# Side-chain replacements in a nanobody designed against a lipoprotein

Target, a lipoprotein (possibly a single domain of it): MRVWLGASLMGLLAGCSLPTALAPGKPNVSEITSKTPKDYAQCVLPAWQRETSRTTQTDISNGYRITAPGSLASDEIVEVVKSKNGSLVSLYQGTPWAKSGSLKKVVQDCL

Starting nanobody, numbered sequentially along the chain: DVQLQASGGGSVQAGGSLRLSCVASQNINTFKTMGWYRQVPGSQRERVALIAGSVTNYAGSVEGRFTISRDNAKNSIYLQMNNLKPEDSAVYYCRALRGQEYWGQGTQVTVSS

In silico complex, binder last:
């Protein structure tokens, strides 16, 4: 009887903080406007729908999210939320090679 | 065309202060927004502070330490930077939005321990 007593407990203390692709990302556009979230969304929604007809608006806390669905790329999303002095606007274009310049231009023009 | 000239960078020790200035070649009332961004080598530019009329917004890392302001008579915006930290070291860029984006050349801020 050969009993091999080798207790090598290697505890992996993995204290790694890794940035991930799924972390709440930095928006491609971060802007402010004196418009209310409603007035801002009313400017963006029809213009995004002319480019991407399946574009939708949903209510979020203190504002709106407008989503242009992607077919081969991630959705493009603009969020507008009420702030103390106006509204904060964040555009998320998650697929760098497929970013829509015209959707971004609408976001900026509506400010 | 629109030109933006940023100035006021320099070297300071941690806890120090600097004031950045950005002078526009056109009436700043015509811009939708103006602001300050910063960039360290190897990273993307990041928003520091924005101003649109009387509405302001700050990156969380600078809130309470930095103040953006504007002077329409001088066609200028400013960034007062107080209680500077080594992580504030970057090239700071002035930016204005009107139909398209306009960028200044940048001014170096270096904060030593």
């Amino acid at each position: 009887m050969r009993v091999w007593l080798g207790a090598s407990l290697m505890g992996l203390l993995a204290g790694c903080s890794l940035p991930t692709a799924l972390a709440p990302g930095k928006p491609n556009v971060s802007e402010i406007t004196s418009k209310t979230p409603k007035d801002y969304a009313q400017c963006v929604l029809p213009a995004w729908q002319r480019e991407t007809s399946r574009t939708t608006q949903t209510d979020i806390s203190n504002g709106y999210r407008i989503t242009a669905p992607g077919s081969l790329a991630s959705d493009e999303i603009v969020e507008v939320v009420k702030s103390k002095n106006g509204s904060l606007v964040s555009l998320y274009q998650g697929t760098p090679w497929a970013k829509s310049g015209s959707l971004k231009k609408v976001v900026q023009d509506c400010l | 065309d629109v030109q933006l000239q940023a100035s006021g960078g320099g070297s300071v020790q941690a806890g120090g202060s600097l004031r950045l200035s950005c002078v526009a070649s056109q009436n700043i009332n015509t811009f939708k927004t103006m602001g300050w961004y910063r960039q360290v080598p190897g990273s993307q530019r990041e928003r520091v502070a924005l101003i649109a009329g009387s509405v302001t917004n700050y990156a969380g890392s600078v809130e309470g330490r930095f103040t953006i302001s504007r002077d329409n008579a001088k066609n200028s915006i400013y960034l007062q930077m107080n209680n500077l930290k080594p992580e504030d070291s970057a090239v700071y860029y002035c930016r204005a939005l009107r139909g398209q984006e306009y960028w200044g050349q940048g001014t170096q801020v270096t904060v030593s321990s």

Every structure and binding effect described here was computed, not measured.

## Round 1. Leu97Ile + Gly99Ala

The CDR3 replacements Leu97Ile + Gly99Ala were strongly disfavored by the calculation. In the starting design, which served as the first parent sequence, binder Leu97 rested against Gln108 of a target helix, while Gly99 grazed target Lys105 and Asp109. The variant could not be placed reliably on the target. A β-branched side chain at 97 or lost backbone freedom at 99 may have distorted the loop, but the two effects were not separated. Neither replacement was kept.

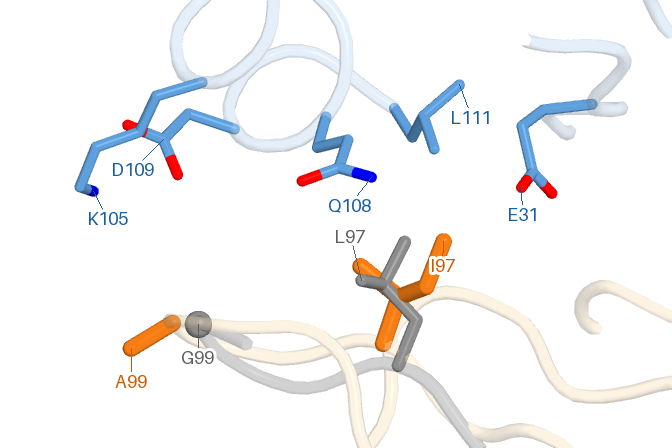
Leu97Ile + Gly99Ala is shown with old side chains in gray, new ones in orange, and target Glu31, Lys105, Gln108, Asp109 and Leu111 in blue. Here and below, any dashes link polar atoms that lie close in one sampled model; the text goes by what most predictions agree on, which may be fewer bonds.

## Round 2. Thr30Ser

Thr30Ser, in CDR1, was predicted to be harmless but offered no advantage. Neither threonine nor serine made a persistent contact with the target, so the lost methyl group probably had no role at the interface. The parent sequence was retained.

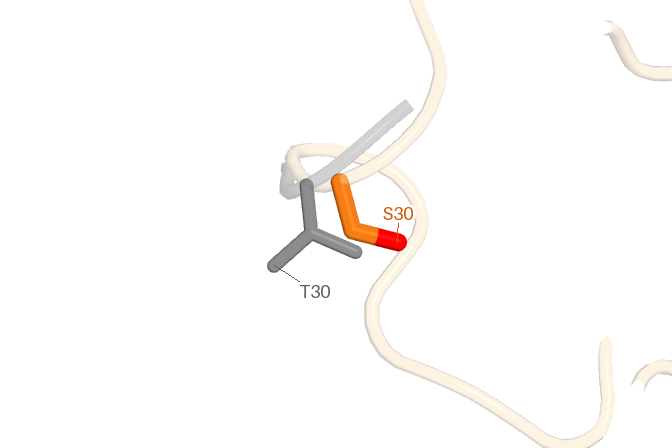
Thr30Ser is shown with no target residue near enough to draw.

## Round 3. Ala52Glu

For Ala52Glu, in CDR2, the predicted effect was large and negative. The methyl group of binder Ala52 had lain against Ile32 on a target strand, and with glutamate no dependable binding mode emerged. A longer, charged side chain was probably hard to accommodate beside this nonpolar residue, where it would shed water without gaining a partner. Alanine was kept.

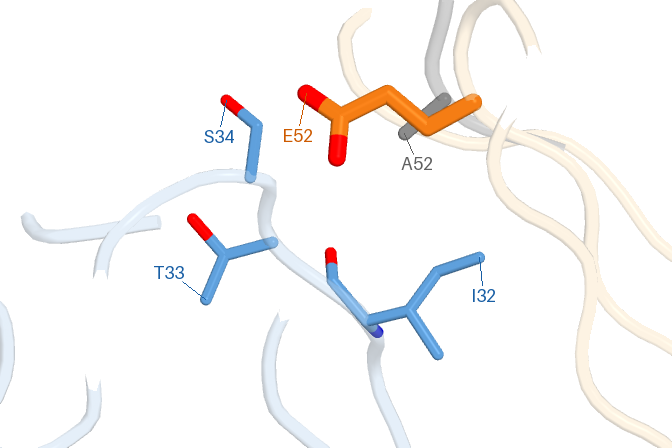
Ala52Glu is shown beside target Ile32, Thr33 and Ser34.

## Round 4. Val55His

Val55His, also in CDR2, was expected to hurt binding. Binder Val55 had nestled against target Ile32, Ser34, Asn85 and Gly86, whereas histidine only brushed Ile32 and Asn85. Binder Lys32 also lost its packing against target Asp109.

Elsewhere, binder Tyr37 gained a hydrogen bond to the backbone of target Ser30, and binder Glu46 and Glu101 formed salt bridges with target Lys26 and Lys104, respectively. These gains apparently did not offset the poorer fit of a flat, polar ring in place of an aliphatic side chain. The replacement was discarded.

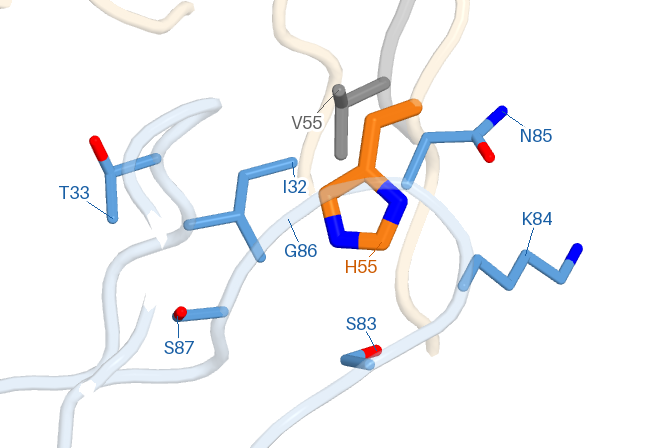
Val55His is shown with target Ile32, Thr33 and the stretch from Ser83 to Ser87.

## Round 5. Val55Ile + Asn57Asp

The predicted effect of Val55Ile + Asn57Asp was neutral. Binder Ile55 still met target Ile32, Ser34 and Asn85, and exchanged target Gly86 for Thr33. Binder Asp57 kept the asparagine's contact with target Ile32 and also reached Leu88, while binder Glu101 gained a salt bridge with target Lys104. Both replacements roughly preserved side-chain shape, which may explain why the pair was tolerated. The parent sequence remained unchanged.

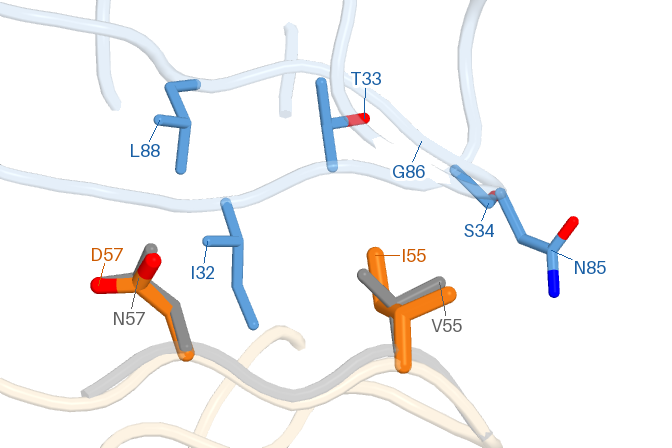
Val55Ile + Asn57Asp is shown among target Ile32, Thr33, Ser34, Asn85, Gly86 and Leu88.

## Round 6. Leu50Val + Ala52Ile

Leu50Val + Ala52Ile was predicted to be very harmful. In the parent sequence, binder Leu50 lay across target Glu31 and Ile32, and binder Ala52 touched the same isoleucine. The variant yielded no trustworthy complex and was dropped. Both positions remained hydrophobic, so shifting bulk from 50 to 52 and adding β-branches probably spoiled the fit of the two surfaces. Neither replacement could be blamed individually.

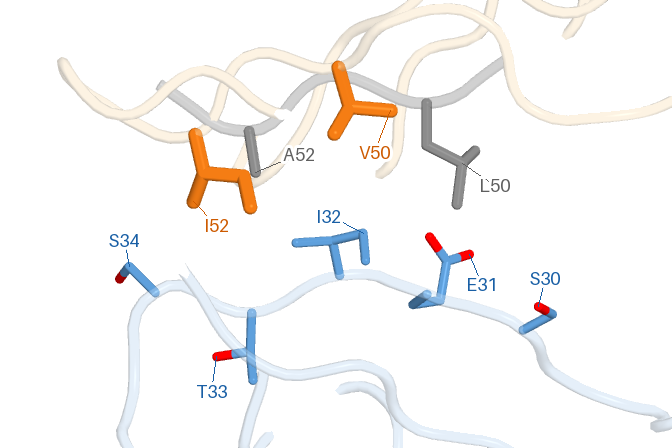
Leu50Val + Ala52Ile is shown along the target segment from Ser30 to Ser34.

## Round 7. Leu50Tyr + Ala52Gly

The calculation heavily disfavored Leu50Tyr + Ala52Gly. Here bulk moved the opposite way, and the nanobody again lacked a well-defined position on the target. The aromatic ring may have been too large for the space that leucine filled over target Glu31 and Ile32, or the loss of the alanine methyl group may have left a gap beside that isoleucine. The parent sequence was kept.

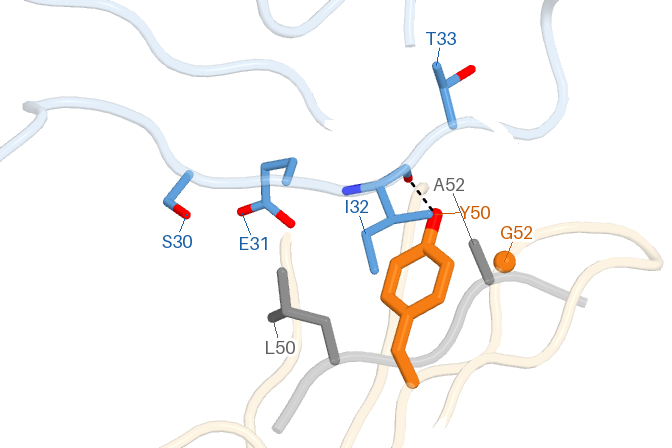
Leu50Tyr + Ala52Gly is shown opposite target Ser30, Glu31, Ile32 and Thr33.

## Round 8. Thr33Ser + Leu50Asn

Thr33Ser + Leu50Asn had a negative predicted effect. Binder Thr33 had donated a hydrogen bond to target Glu31, and binder Leu50 had covered target Glu31 and Ile32. The variant's placement was too uncertain for new contacts to be assigned. Serine retains a hydroxyl group, whereas asparagine puts a polar amide where a hydrocarbon had been, so position 50 was the likelier cause, although this round did not isolate it. The pair was not adopted.

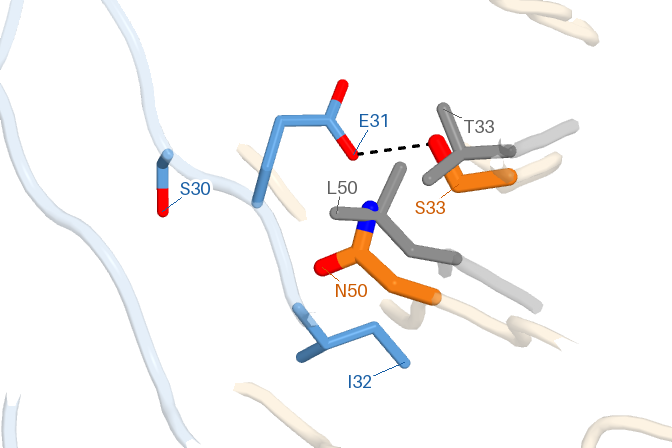
Thr33Ser + Leu50Asn is shown with target Ser30, Glu31 and Ile32.

## Round 9. Glu101Asp

Glu101Asp, in CDR3, was expected neither to help nor to hurt. Binder Glu101 had held its negative charge near that of target Glu31. The shorter aspartate avoided this approach and made only glancing contact with target Gln108. Because nothing was gained overall, the repulsion may have been a minor cost. Glutamate stayed in the parent sequence.

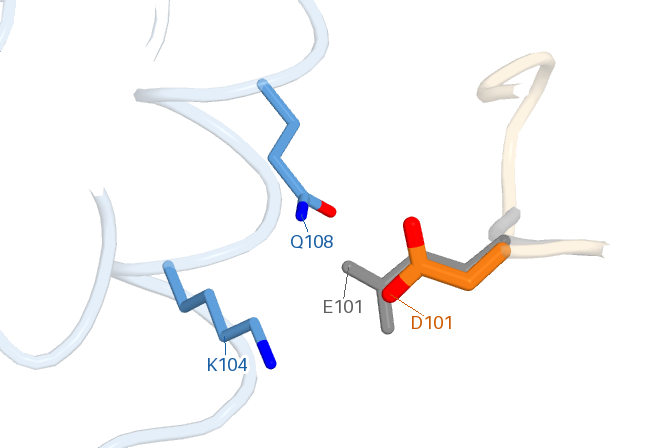
Glu101Asp is shown near target Lys104 and Gln108.

## Round 10. Thr33Tyr + Val55Asn

Thr33Tyr + Val55Asn was expected to hurt binding severely. No credible complex was obtained, and the variant was set aside. Tyrosine carries its hydroxyl far from the backbone and probably could not reproduce the hydrogen bond from binder Thr33 to target Glu31. Asparagine, meanwhile, brought a polar group to the site where binder Val55 had met target Ile32 and the adjoining loops. Either change could have accounted for the result.

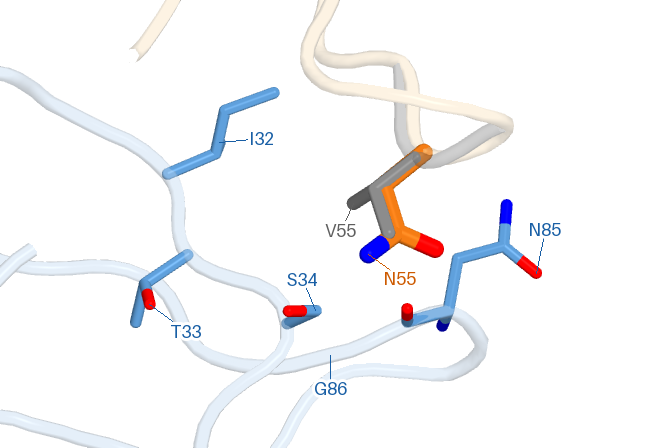
Val55Asn is shown with the variant overlaid on the parent's pose, beside target Ile32, Thr33, Ser34, Asn85 and Gly86.

## Round 11. Thr33Ser + Arg95Lys

Thr33Ser + Arg95Lys was favored by the calculation. Binder Ser33 preserved the hydrogen bond to target Glu31. In CDR3, Lys95 kept the arginine's salt bridge with that glutamate and added a hydrogen bond to the backbone of target Ser30. In the binder framework, Tyr37 also bonded to the target Ser30 backbone, and Glu46 gained packing and a salt bridge with target Lys26. Binder Lys32 no longer leaned on target Asp109.

The compact ammonium group of lysine may have suited this strand better than the broad guanidinium of arginine, but the benefit could be assigned only to the pair. The variant became the parent sequence.

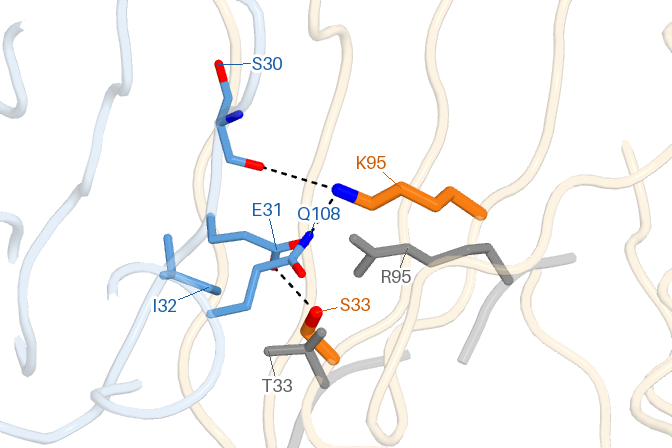
Thr33Ser + Arg95Lys is shown with target Ser30, Glu31, Ile32 and Gln108.

## Round 12. Leu50Asp

The predicted effect of Leu50Asp was strongly negative. In the new parent sequence, binder Leu50 spanned target Ser30, Glu31 and Ile32, but with aspartate no reliable arrangement of the two proteins was found. The replacement removed nonpolar surface and would have set a carboxylate near target Glu31, so lost packing and charge repulsion were both plausible causes. Leucine was retained.

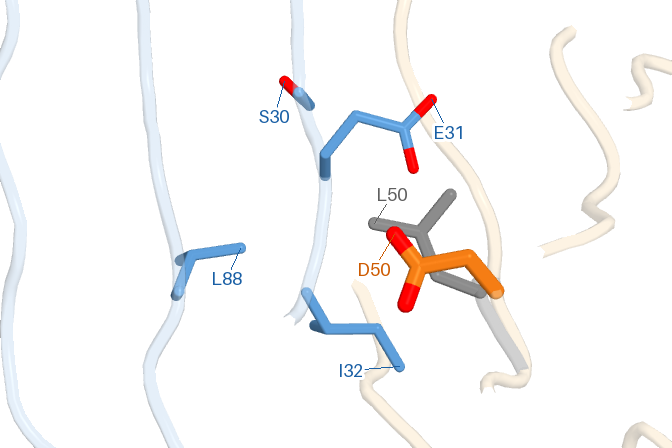
Leu50Asp is shown superimposed on the parent's pose, with target Ser30, Glu31, Ile32 and Leu88.

## Round 13. Asn29Phe

Asn29Phe, in CDR1, was neither favored nor disfavored by the calculation. Neither side chain engaged the target consistently, so the added aromatic surface apparently had nothing to rest against. The replacement was not carried forward.

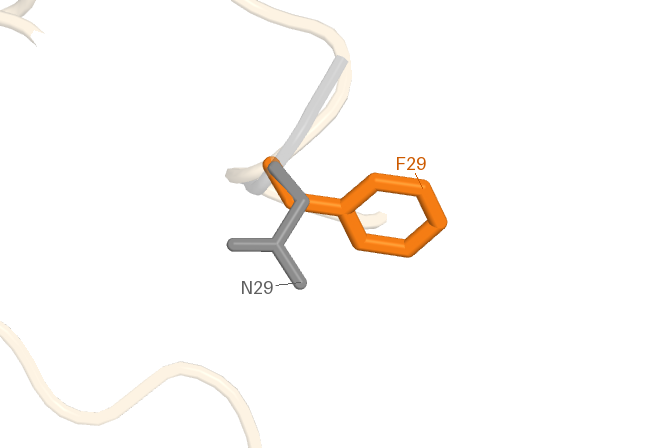
Asn29Phe is shown without target residues, as none lay close enough.

## Round 14. Ile51Thr

Ile51Thr, in CDR2, was predicted to be helpful. Binder residue 51 only skimmed target Ile32 before and after the change, so its own contacts did not explain the result. Elsewhere, binder Gln44 gained a hydrogen bond to the backbone of target Lys26, binder Leu50 lost contact with target Ser30, and binder Glu101 was no longer close to target Glu31. An indirect adjustment in how the nanobody sat on the target was one possible explanation. Thr51 entered the parent sequence.

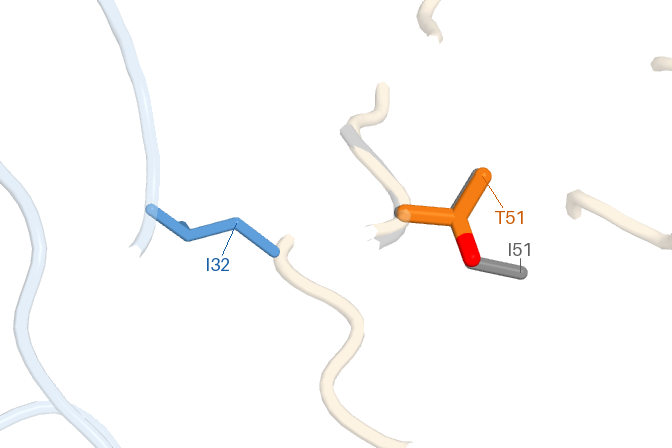
Ile51Thr is shown next to target Ile32.

## Round 15. Val55Leu

For Val55Leu, the predicted effect was positive. In this parent sequence, binder Val55 touched target Ile32 and Ser34, and leucine extended the contact to target Thr33 and Asn85. Binder Leu50 regained target Ser30, although binder Glu46 lost its salt bridge with target Lys26 and binder Glu101 again approached target Glu31.

The longer aliphatic side chain may have filled the site more completely. However, isoleucine had reached the same target residues in round 5 without benefit, alongside Asn57Asp and in an earlier parent, so exact shape or context probably mattered too. Leu55 was carried forward.

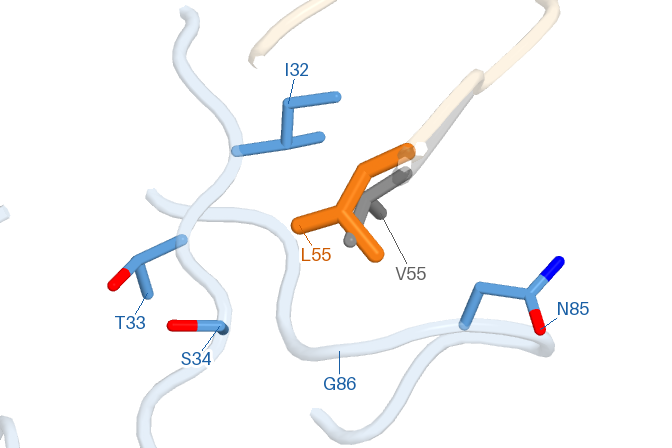
Val55Leu is shown among target Ile32, Thr33, Ser34, Asn85 and Gly86.

## Round 16. Leu55Arg + Leu97Gly

Leu55Arg + Leu97Gly was predicted to be highly harmful. Binder Leu55 had fitted against target Ile32, Thr33, Ser34 and Asn85, and binder Leu97 against target Glu31 and Gln108. The variant had no convincing bound orientation. Arginine brought a long, charged side chain to the first site and glycine emptied the second, and either could have undermined the packing. The parent sequence was retained.

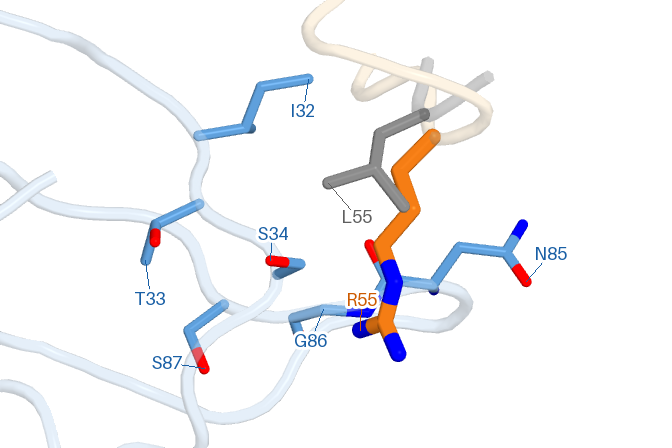
Leu55Arg is shown with the variant overlaid on the parent's pose, near target Ile32 to Ser34 and Asn85 to Ser87.

## The resulting design

The best design overall carried Thr33Ser + Ile51Thr + Val55Leu + Arg95Lys. The calculation strongly favored it over the starting nanobody, and its interface was predicted with confidence.

Final sequence: DVQLQASGGGSVQAGGSLRLSCVASQNINTFKSMGWYRQVPGSQRERVALTAGSLTNYAGSVEGRFTISRDNAKNSIYLQMNNLKPEDSAVYYCKALRGQEYWGQGTQVTVSS

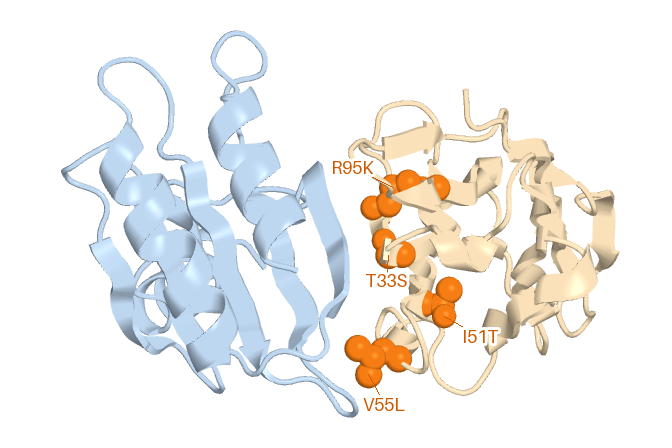
The whole final complex is shown with the target in pale blue, the binder in pale orange, and side chains that differ from the start as orange spheres.

## What the predictions favored against this target

The predictions favored closely fitted aliphatic side chains around target Ile32: leucine at binder position 50, a small alanine at 52 and leucine at 55, with Asn57 alongside. Threonine was preferred to isoleucine at binder position 51, although it had little direct contact.

Target Glu31 was best served by a small hydroxyl side chain at binder position 33 and a positive charge at 95. Serine with lysine was the preferred pair, and the lysine also reached the backbone of target Ser30.

Around this core, binder Leu97 lay against target Glu31 and Gln108, binder Lys32 met target Leu111, and binder Glu101 made polar contacts with target Lys104 and Gln108. The binder framework, which was never varied, widened the modelled interface: Tyr37 and Arg47 met target Ser30, Gln44 and Glu46 met target Lys26, and Glu63 formed a salt bridge with target Lys84.

The predictions argued against aspartate at binder position 50, glutamate at 52 and histidine at 55. On the less direct evidence of paired replacements, they also disfavored redistributing bulk between 50 and 52, asparagine at 50 or 55, arginine at 55, tyrosine at 33, and disturbing Leu97 or Gly99. The replacements tried at binder positions 29 and 30, which did not engage the target, offered no predicted gain.